# Reshaping a minibinder against human barrier-to-autointegration factor-like protein

The binder covers a largely hydrophobic helical surface on human barrier-to-autointegration factor-like protein, along with nearby loops and the target's C-terminal end. It is a helical minibinder of 68 residues. The structures and binding effects described here all come from computation, and none has been measured.

Target sequence: MDNMSPRLRAFLSEPIGEKDVCWVDGISHELAINLVTKGINKAYILLGQFLLMHKNEAEFQRWLICCFGATECEAQQTSHCLKEWCACFL

Starting binder: VSEIRKKVEKALGSDFKKIEEKFADAYPGSERAELRRLVAMLAYYVANTGKLTEEIEEVFDELRELLA

The two are predicted to dock like this:
């Protein structure tokens, strides 16, 4: 049984390009608003932050929760999405 | 900041000029904003090419230290 979310599958099926941040799995509507308000409006910017943190999922999750009000679930989904992208394309 | 910019330029090679032009008016103002612009440029490159070289990782590490 394939348990990968459709959103994660879609994100991994194309280059990141100029996709808006809301394309990243785990980014809810409210979380996306908070990110955009702080200038994080593109998926590649969020990837940049993940890379800046050495692909450290725990540190990245804490940053999302503490600075943008992400739930633990959203933070876990988001970090997983970026880590899977890195595994597939890097 | 000028030293780290040269490292970004080296890391991106021939792609540096076009990526810099894309971000020419982004992140205006302070030295910290310039560091953020460099992070965005590297991120764009990695996202678009799939190339996360050891040199790029080292530049990310240095940028992290400067932004801390």
């Amino acid at each position: 049984m394939d348990n990968m979310s459709p959103r994660l599958r879609a994100f991994l099926s194309e280059p990141i390009g100029e996709k808006d941040v809301c394309w990243v799995d785990g980014i809810s509507h409210e979380l996306a608003i908070n990110l955009v308000t702080k200038g994080i409006n593109k998926a590649y910017i969020l990837l940049g932050q993940f890379l800046l943190m050495h692909k450290n999922e725990a540190e990245f999750q804490r940053w999302l929760i503490c600075c943008f009000g992400a739930t633990e679930c959203e933070a876990q989904q988001t970090s997983h999405c970026l880590k899977e992208w890195c595994a597939c394309f890097l | 900041v000028s030293e780290i910019r040269k490292k970004v330029e080296k890391a991106l090679g021939s792609d540096f000029k076009k990526i810099e032009e894309k971000f020419a008016d982004a992140y205006p103002g302070s030295e910290r904003a310039e560091l953020r612009r460099l992070v965005a440029m590297l991120a764009y490159y990695v996202a678009n090419t799939g190339k996360l070289t050891e040199e790029i990782e080292e530049v990310f590490d240095e940028l992290r230290e400067l932004l801390a």

At the outset, binder F23 and Y44 rest against target Y44 (both chains have a tyrosine at that number). Binder V46, L52 and F60 cover a patch formed by target L51, L52 and L90, while binder K22 and R64 form salt bridges with target E18 and E59, respectively. Each step modifies the best design so far, called the parent sequence, and is compared with it.

## Step 1: F60M

Under F60M, predicted affinity for the target holds steady. The phenylalanine on binder helix 4 lies against target L51 and L52, and methionine reaches both as well. A flexible hydrophobic chain can apparently stand in for the ring, but it brings no advantage, so F60 stays.

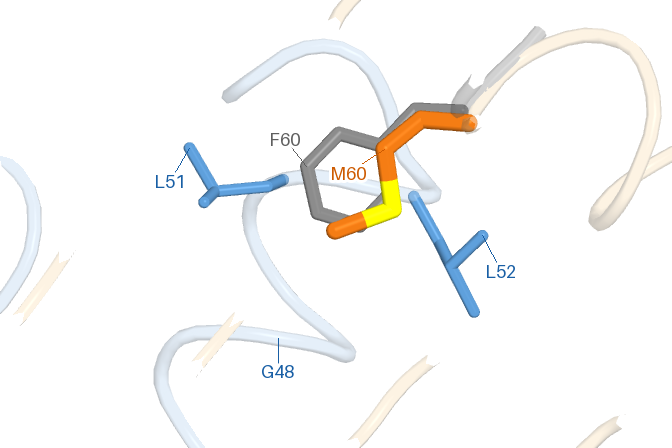
F60M beside target G48, L51 and L52, with the old side chain in gray, the new one in orange and target residues in blue. In every panel, a dashed line is a polar contact in that particular model; a bond that most other predictions lack is treated as absent in the text.

## Step 2: A40Y/L52W/D61S

With A40Y/L52W/D61S, the binder is predicted to bind slightly less avidly. Binder Y40 on helix 3 reaches target I45, and W52 in the loop adds target L51 to the existing L90 contact. On helix 4, S61 gives up the aspartate's faint contact with target H54. The extra hydrophobic contact yields no net benefit, though no single substitution can be blamed. The parent sequence stands.

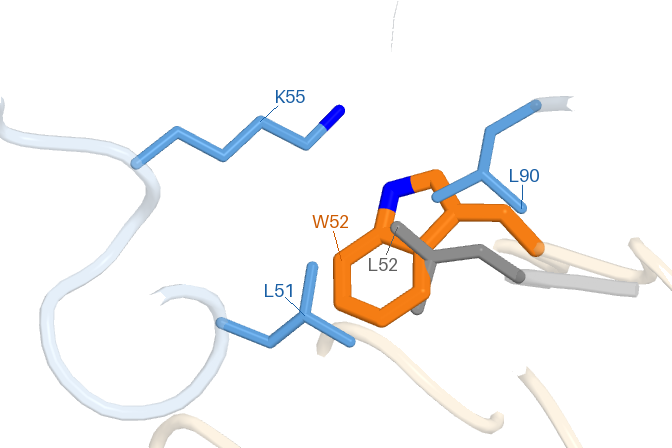
L52W with target L51, K55 and L90.

## Step 3: V46I

Carrying V46I, the design is expected to be a weaker binder than the parent sequence. Either side chain on helix 3 touches target L51 and L90. Isoleucine's extra carbon may crowd a space that valine already fills, although the contacts alone do not show this. V46 stays.

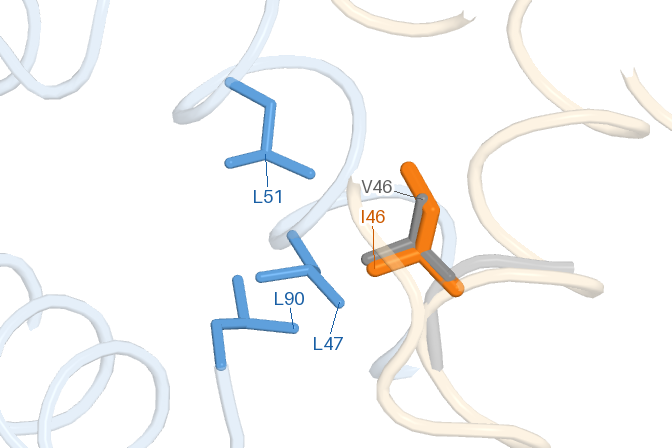
V46I among target L47, L51 and L90.

## Step 4: R5Y/R36Y/G50T

For the R5Y/R36Y/G50T variant, computed affinity improves. Binder G50, in the loop after helix 3, only grazes target F89 and L90, whereas threonine settles against P15, W85 and F89. Nearby, binder A47 gains a backbone hydrogen bond with target G17. Binder Y36 loses the arginine's hydrogen bond to target Q49, and position 5 on helix 1 has no stable target contact either way.

Filling the space beside the target's rings is a plausible benefit, but this step cannot separate the three substitutions. All three enter the parent sequence.

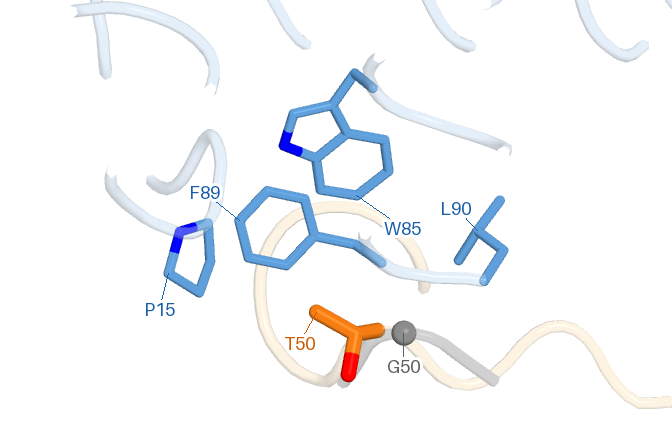
G50T with target P15, W85, F89 and L90.

## Step 5: A43G/L52Y

For A43G/L52Y, the computed verdict is neutral. On binder helix 3, glycine removes the methyl group that rests on target Y44. In the loop, tyrosine spans target L51 and L90, where leucine reaches only L90. A small loss and a small gain could be cancelling, or both could be harmless. The pair is not carried forward.

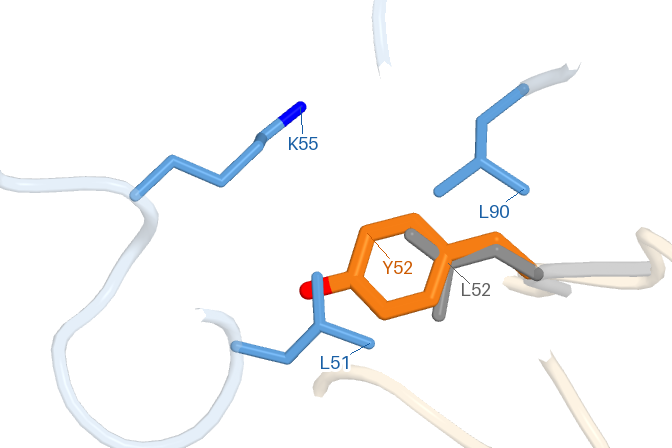
L52Y beside target L51, K55 and L90.

## Step 6: V8L/K17E

Under V8L/K17E, modelled affinity is about the same. These positions on binder helices 1 and 2 make no lasting contact with the target before or after, which may be why even a charge reversal is tolerated. The parent sequence is unchanged.

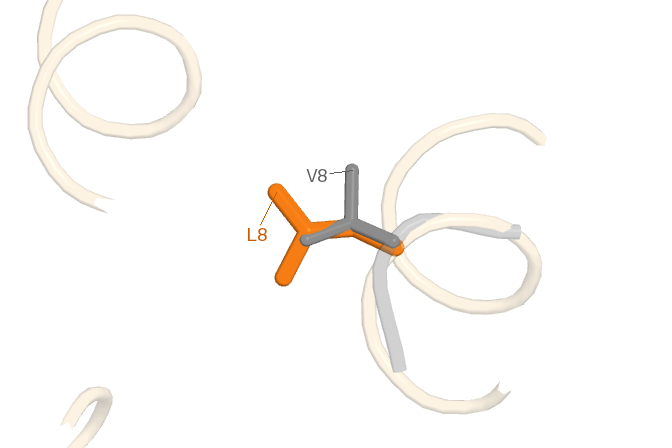
V8L, with no target residue near enough to draw.

## Step 7: E9R/Y36R/T50G

With E9R/Y36R/T50G, the binder is expected to bind much as before. Binder R36 recovers its hydrogen bond to target Q49, G50 gives up the threonine's close fit against target P15, W85 and F89, and position 9 stays out of steady contact.

Two substitutions from step 4 are thus undone at no clear cost, which cautions against crediting T50 alone for that gain. The restored hydrogen bond may compensate, or positions 5 and 9 may act indirectly. The parent sequence keeps E9, Y36 and T50.

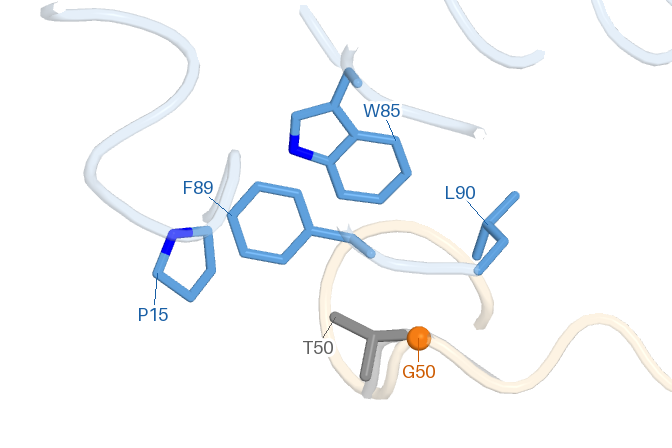
T50G with target P15, W85, F89 and L90.

## Step 8: A43I

Carrying A43I, the design is predicted to be a far weaker binder than the parent sequence. Alanine touches target Y44, and isoleucine extends to G48 and L51 too. Its helix 3 neighbours pay for this: binder V39 loses target G48, V46 loses L51, and A47 loses I16. The branched side chain probably props the helix away from the target, and new hydrogen bonds elsewhere do not make up for it. A43 stays.

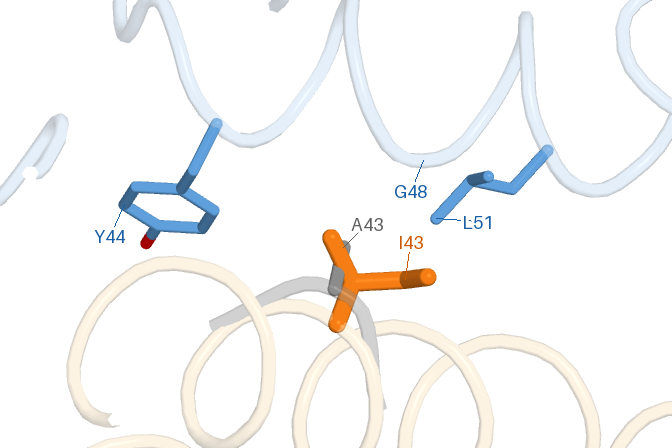
A43I facing target Y44, G48 and L51.

## Step 9: L63F

For the L63F variant, predicted affinity declines. Both residues on helix 4 only brush target L52, so the ring adds little. Meanwhile, binder V39 and R64 lose their packing against that leucine, suggesting that the added bulk disturbs its neighbours. L63 is retained.

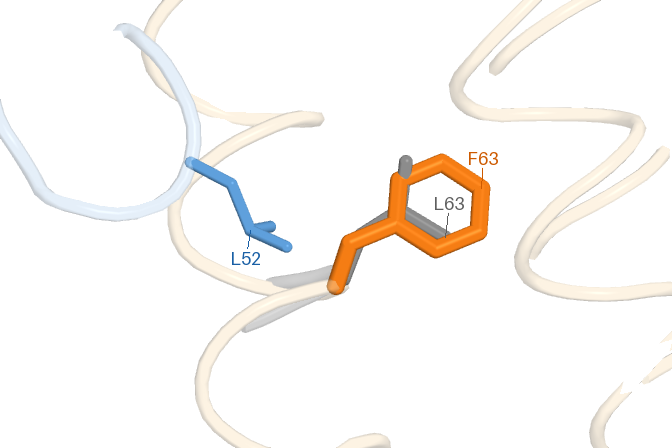
L63F near target L52.

## Step 10: A43L/T50W

The computed verdict on A43L/T50W is a large loss. In the parent sequence, A43 meets target Y44 and T50 meets P15, W85 and F89. The variant cannot be placed reliably on the target, so its contacts are unknown. Crowding at binder position 43 would agree with step 8, but the tryptophan may also be too big. Neither is kept.

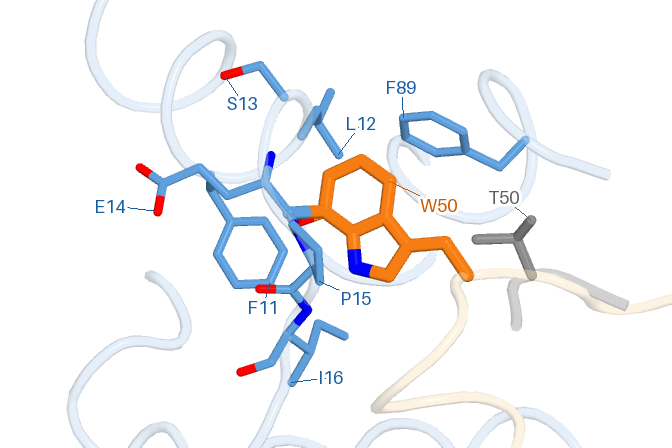
T50W with target residues F11 through I16 and F89.

## Step 11: V39Y/T50A/F60L

Under V39Y/T50A/F60L, predicted affinity drops sharply. Binder Y39 on helix 3 keeps the valine's contacts with target G48 and L52 and adds hydrogen bonds to the backbone of I45 and Q49. However, binder A50 loses target P15 and W85, L60 loses target L51, and the salt bridge from K22 to target E18 disappears. A bulky ring may shift the binder while the smaller residues loosen its packing. The parent sequence stands.

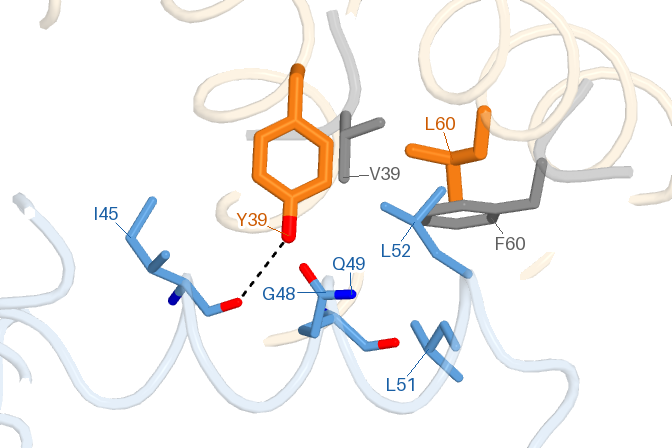
V39Y and F60L against target I45, G48, Q49, L51 and L52.

## Step 12: L52Y

With L52Y, the binder is modelled as binding slightly more avidly. The tyrosine again adds target L51 to the L90 contact, and its flat ring plausibly covers the two leucines better. Since the same substitution is neutral alongside A43G in step 5, the glycine probably carries a small cost. Y52 joins the parent sequence.

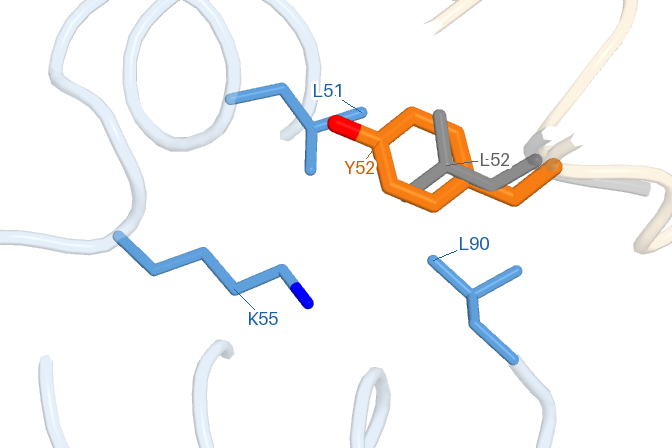
L52Y with target L51, K55 and L90.

## Step 13: R64Y

Carrying R64Y, the design is expected to bind about as well as the parent sequence. The arginine on helix 4 forms a salt bridge with target E59 and hydrogen bonds to the backbone of L52 and M53. Tyrosine keeps the packing on target L52 and hydrogen bonds to E59, so a positive charge seems dispensable here. With nothing gained, R64 stays.

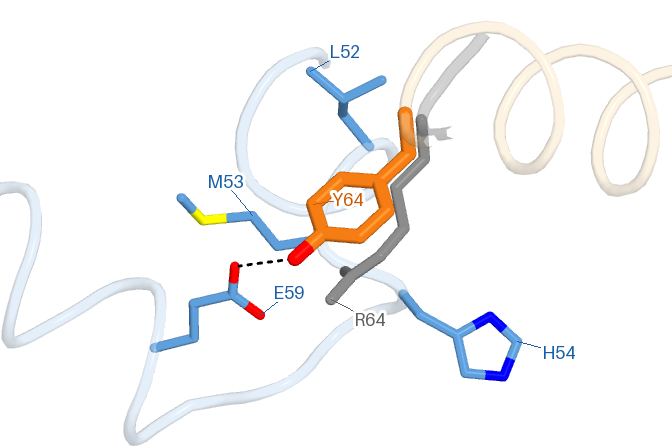
R64Y beside target L52, M53, H54 and E59.

## Step 14: A43V/A47F/L63E

For the A43V/A47F/L63E variant, computed affinity declines steeply, and no dependable bound arrangement emerges. In the parent sequence, both alanines touch target Y44, and A47 also meets I16 and hydrogen bonds to G17, backbone to backbone. Larger side chains probably prevent this close approach. E63 could also contribute by putting a charge near target L52. All three are discarded.

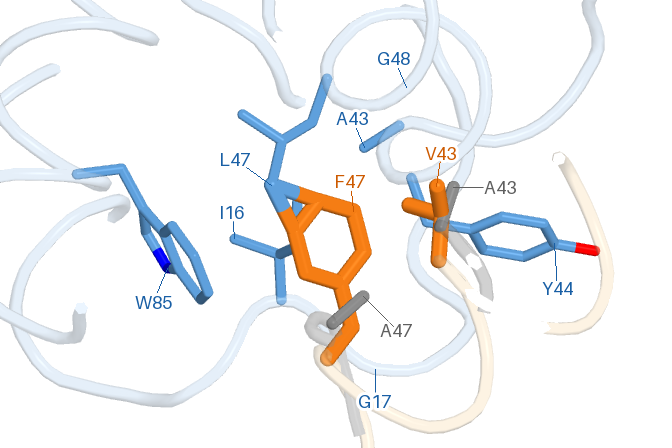
Binder A47F and A43V with target I16, G17, A43, Y44, L47, G48 and W85.

## Step 15: F23M/L42I

The predicted verdict on F23M/L42I is a large loss. Methionine on helix 2 still touches target Y44, but cannot offer ring-against-ring packing. Binder position 42 has no steady target contact, though a beta-branched residue there might unsettle helix 3, where A47 loses target Y44 and N48 loses G17. Either substitution could be responsible, and neither is kept.

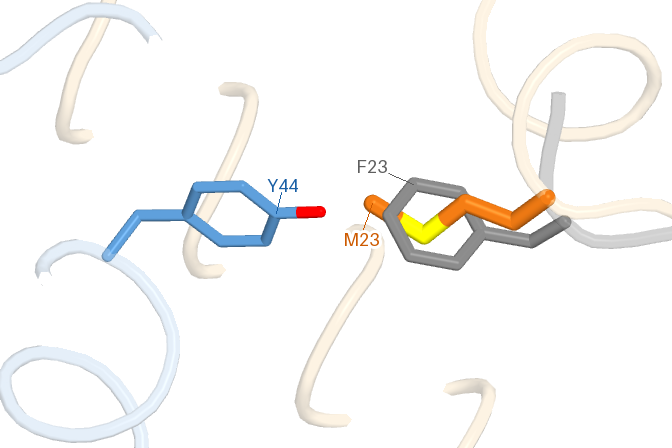
F23M next to target Y44.

## Step 16: N48I

Under N48I, predicted affinity goes up. Both residues, near the end of binder helix 3, lie against target G17. Glycine leaves its backbone exposed, and a nonpolar side chain may cover it at a lower desolvation cost than an amide. Binder V46 also picks up target L47, although A47 loses target Y44. I48 enters the parent sequence.

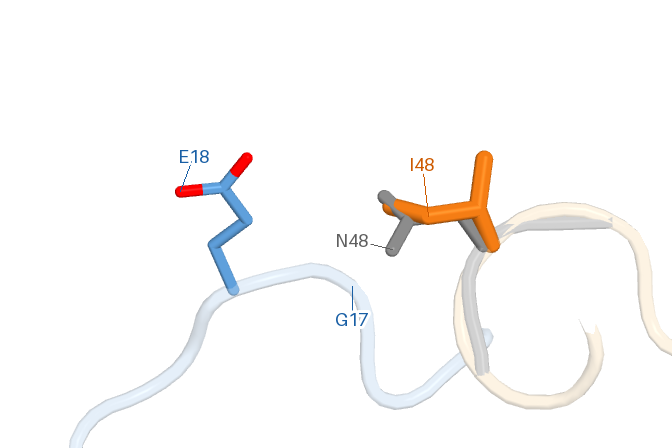
N48I beside target G17 and E18.

## Step 17: Y52L

With Y52L, the binder is predicted to bind less avidly. The returning leucine keeps target L90 but loses L51, while binder V46 and F60 lose target L47 and G48, respectively. This reversal supports the reading of step 12, that the ring helps seat the loop. Y52 stays.

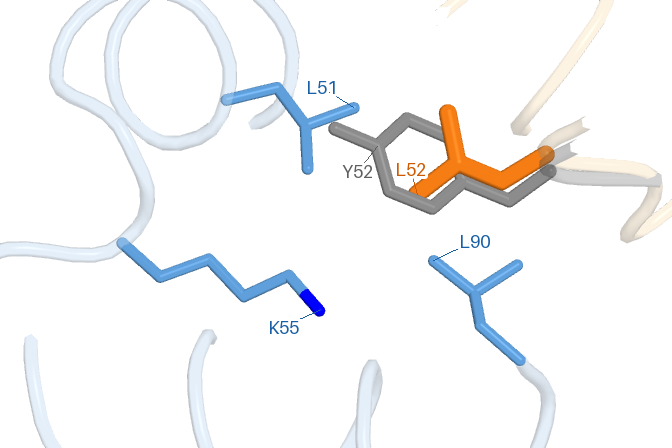
Y52L with target L51, K55 and L90.

## Step 18: V1M/A24K

Carrying V1M/A24K, the design is expected to be a stronger binder than the parent sequence. Neither the N-terminal residue nor position 24, in the loop after helix 2, contacts the target steadily before or after. Binder A47 regains target Y44, but the contacts offer no direct explanation for the gain. Both substitutions are kept.

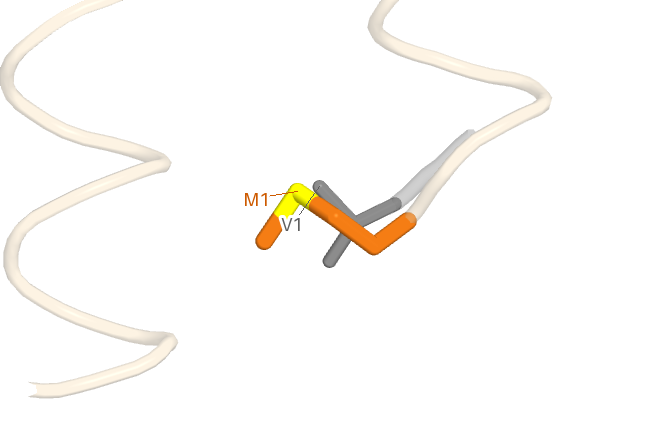
V1M, with no target residue close enough to show.

## What the predictions favor on this surface

The best design comes from step 18 and carries V1M/R5Y/A24K/R36Y/N48I/G50T/L52Y. It is predicted to bind far better than the starting design, with a confidently modelled interface.

Final binder: MSEIYKKVEKALGSDFKKIEEKFKDAYPGSERAELYRLVAMLAYYVAITTKYTEEIEEVFDELRELLA

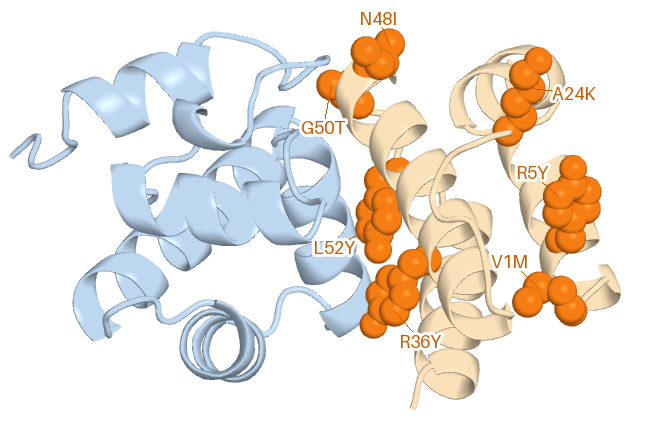
The final complex, with the target in pale blue, the binder in pale orange and side chains that differ from the start as orange spheres.

The predictions favor a binder whose helix 3 lies close against the target, with compact residues at V39, A43, V46 and A47. Larger hydrophobic residues belong around that strip: F23 against target Y44, I48 over target G17, Y52 across target L51 and L90, and phenylalanine or methionine at position 60 on target L51 and L52. Of the retained substitutions, only N48I and L52Y show a benefit on their own. T50 fits against target P15, W85 and F89, but its separate contribution is unresolved.

At the polar edges, binder K22 and Y44 engage target E18, D61 hydrogen bonds to target H54, and either arginine or tyrosine at position 64 can partner target E59.

The main thing to avoid is extra bulk where the fit already looks tight. The evidence is direct at binder positions 43, 46 and 63, while the warnings against large rings at 39, 47 and 50, or against replacing F23, come only from combined substitutions. A side chain that reaches more of the target can still lower predicted affinity if its neighbours lose their hold.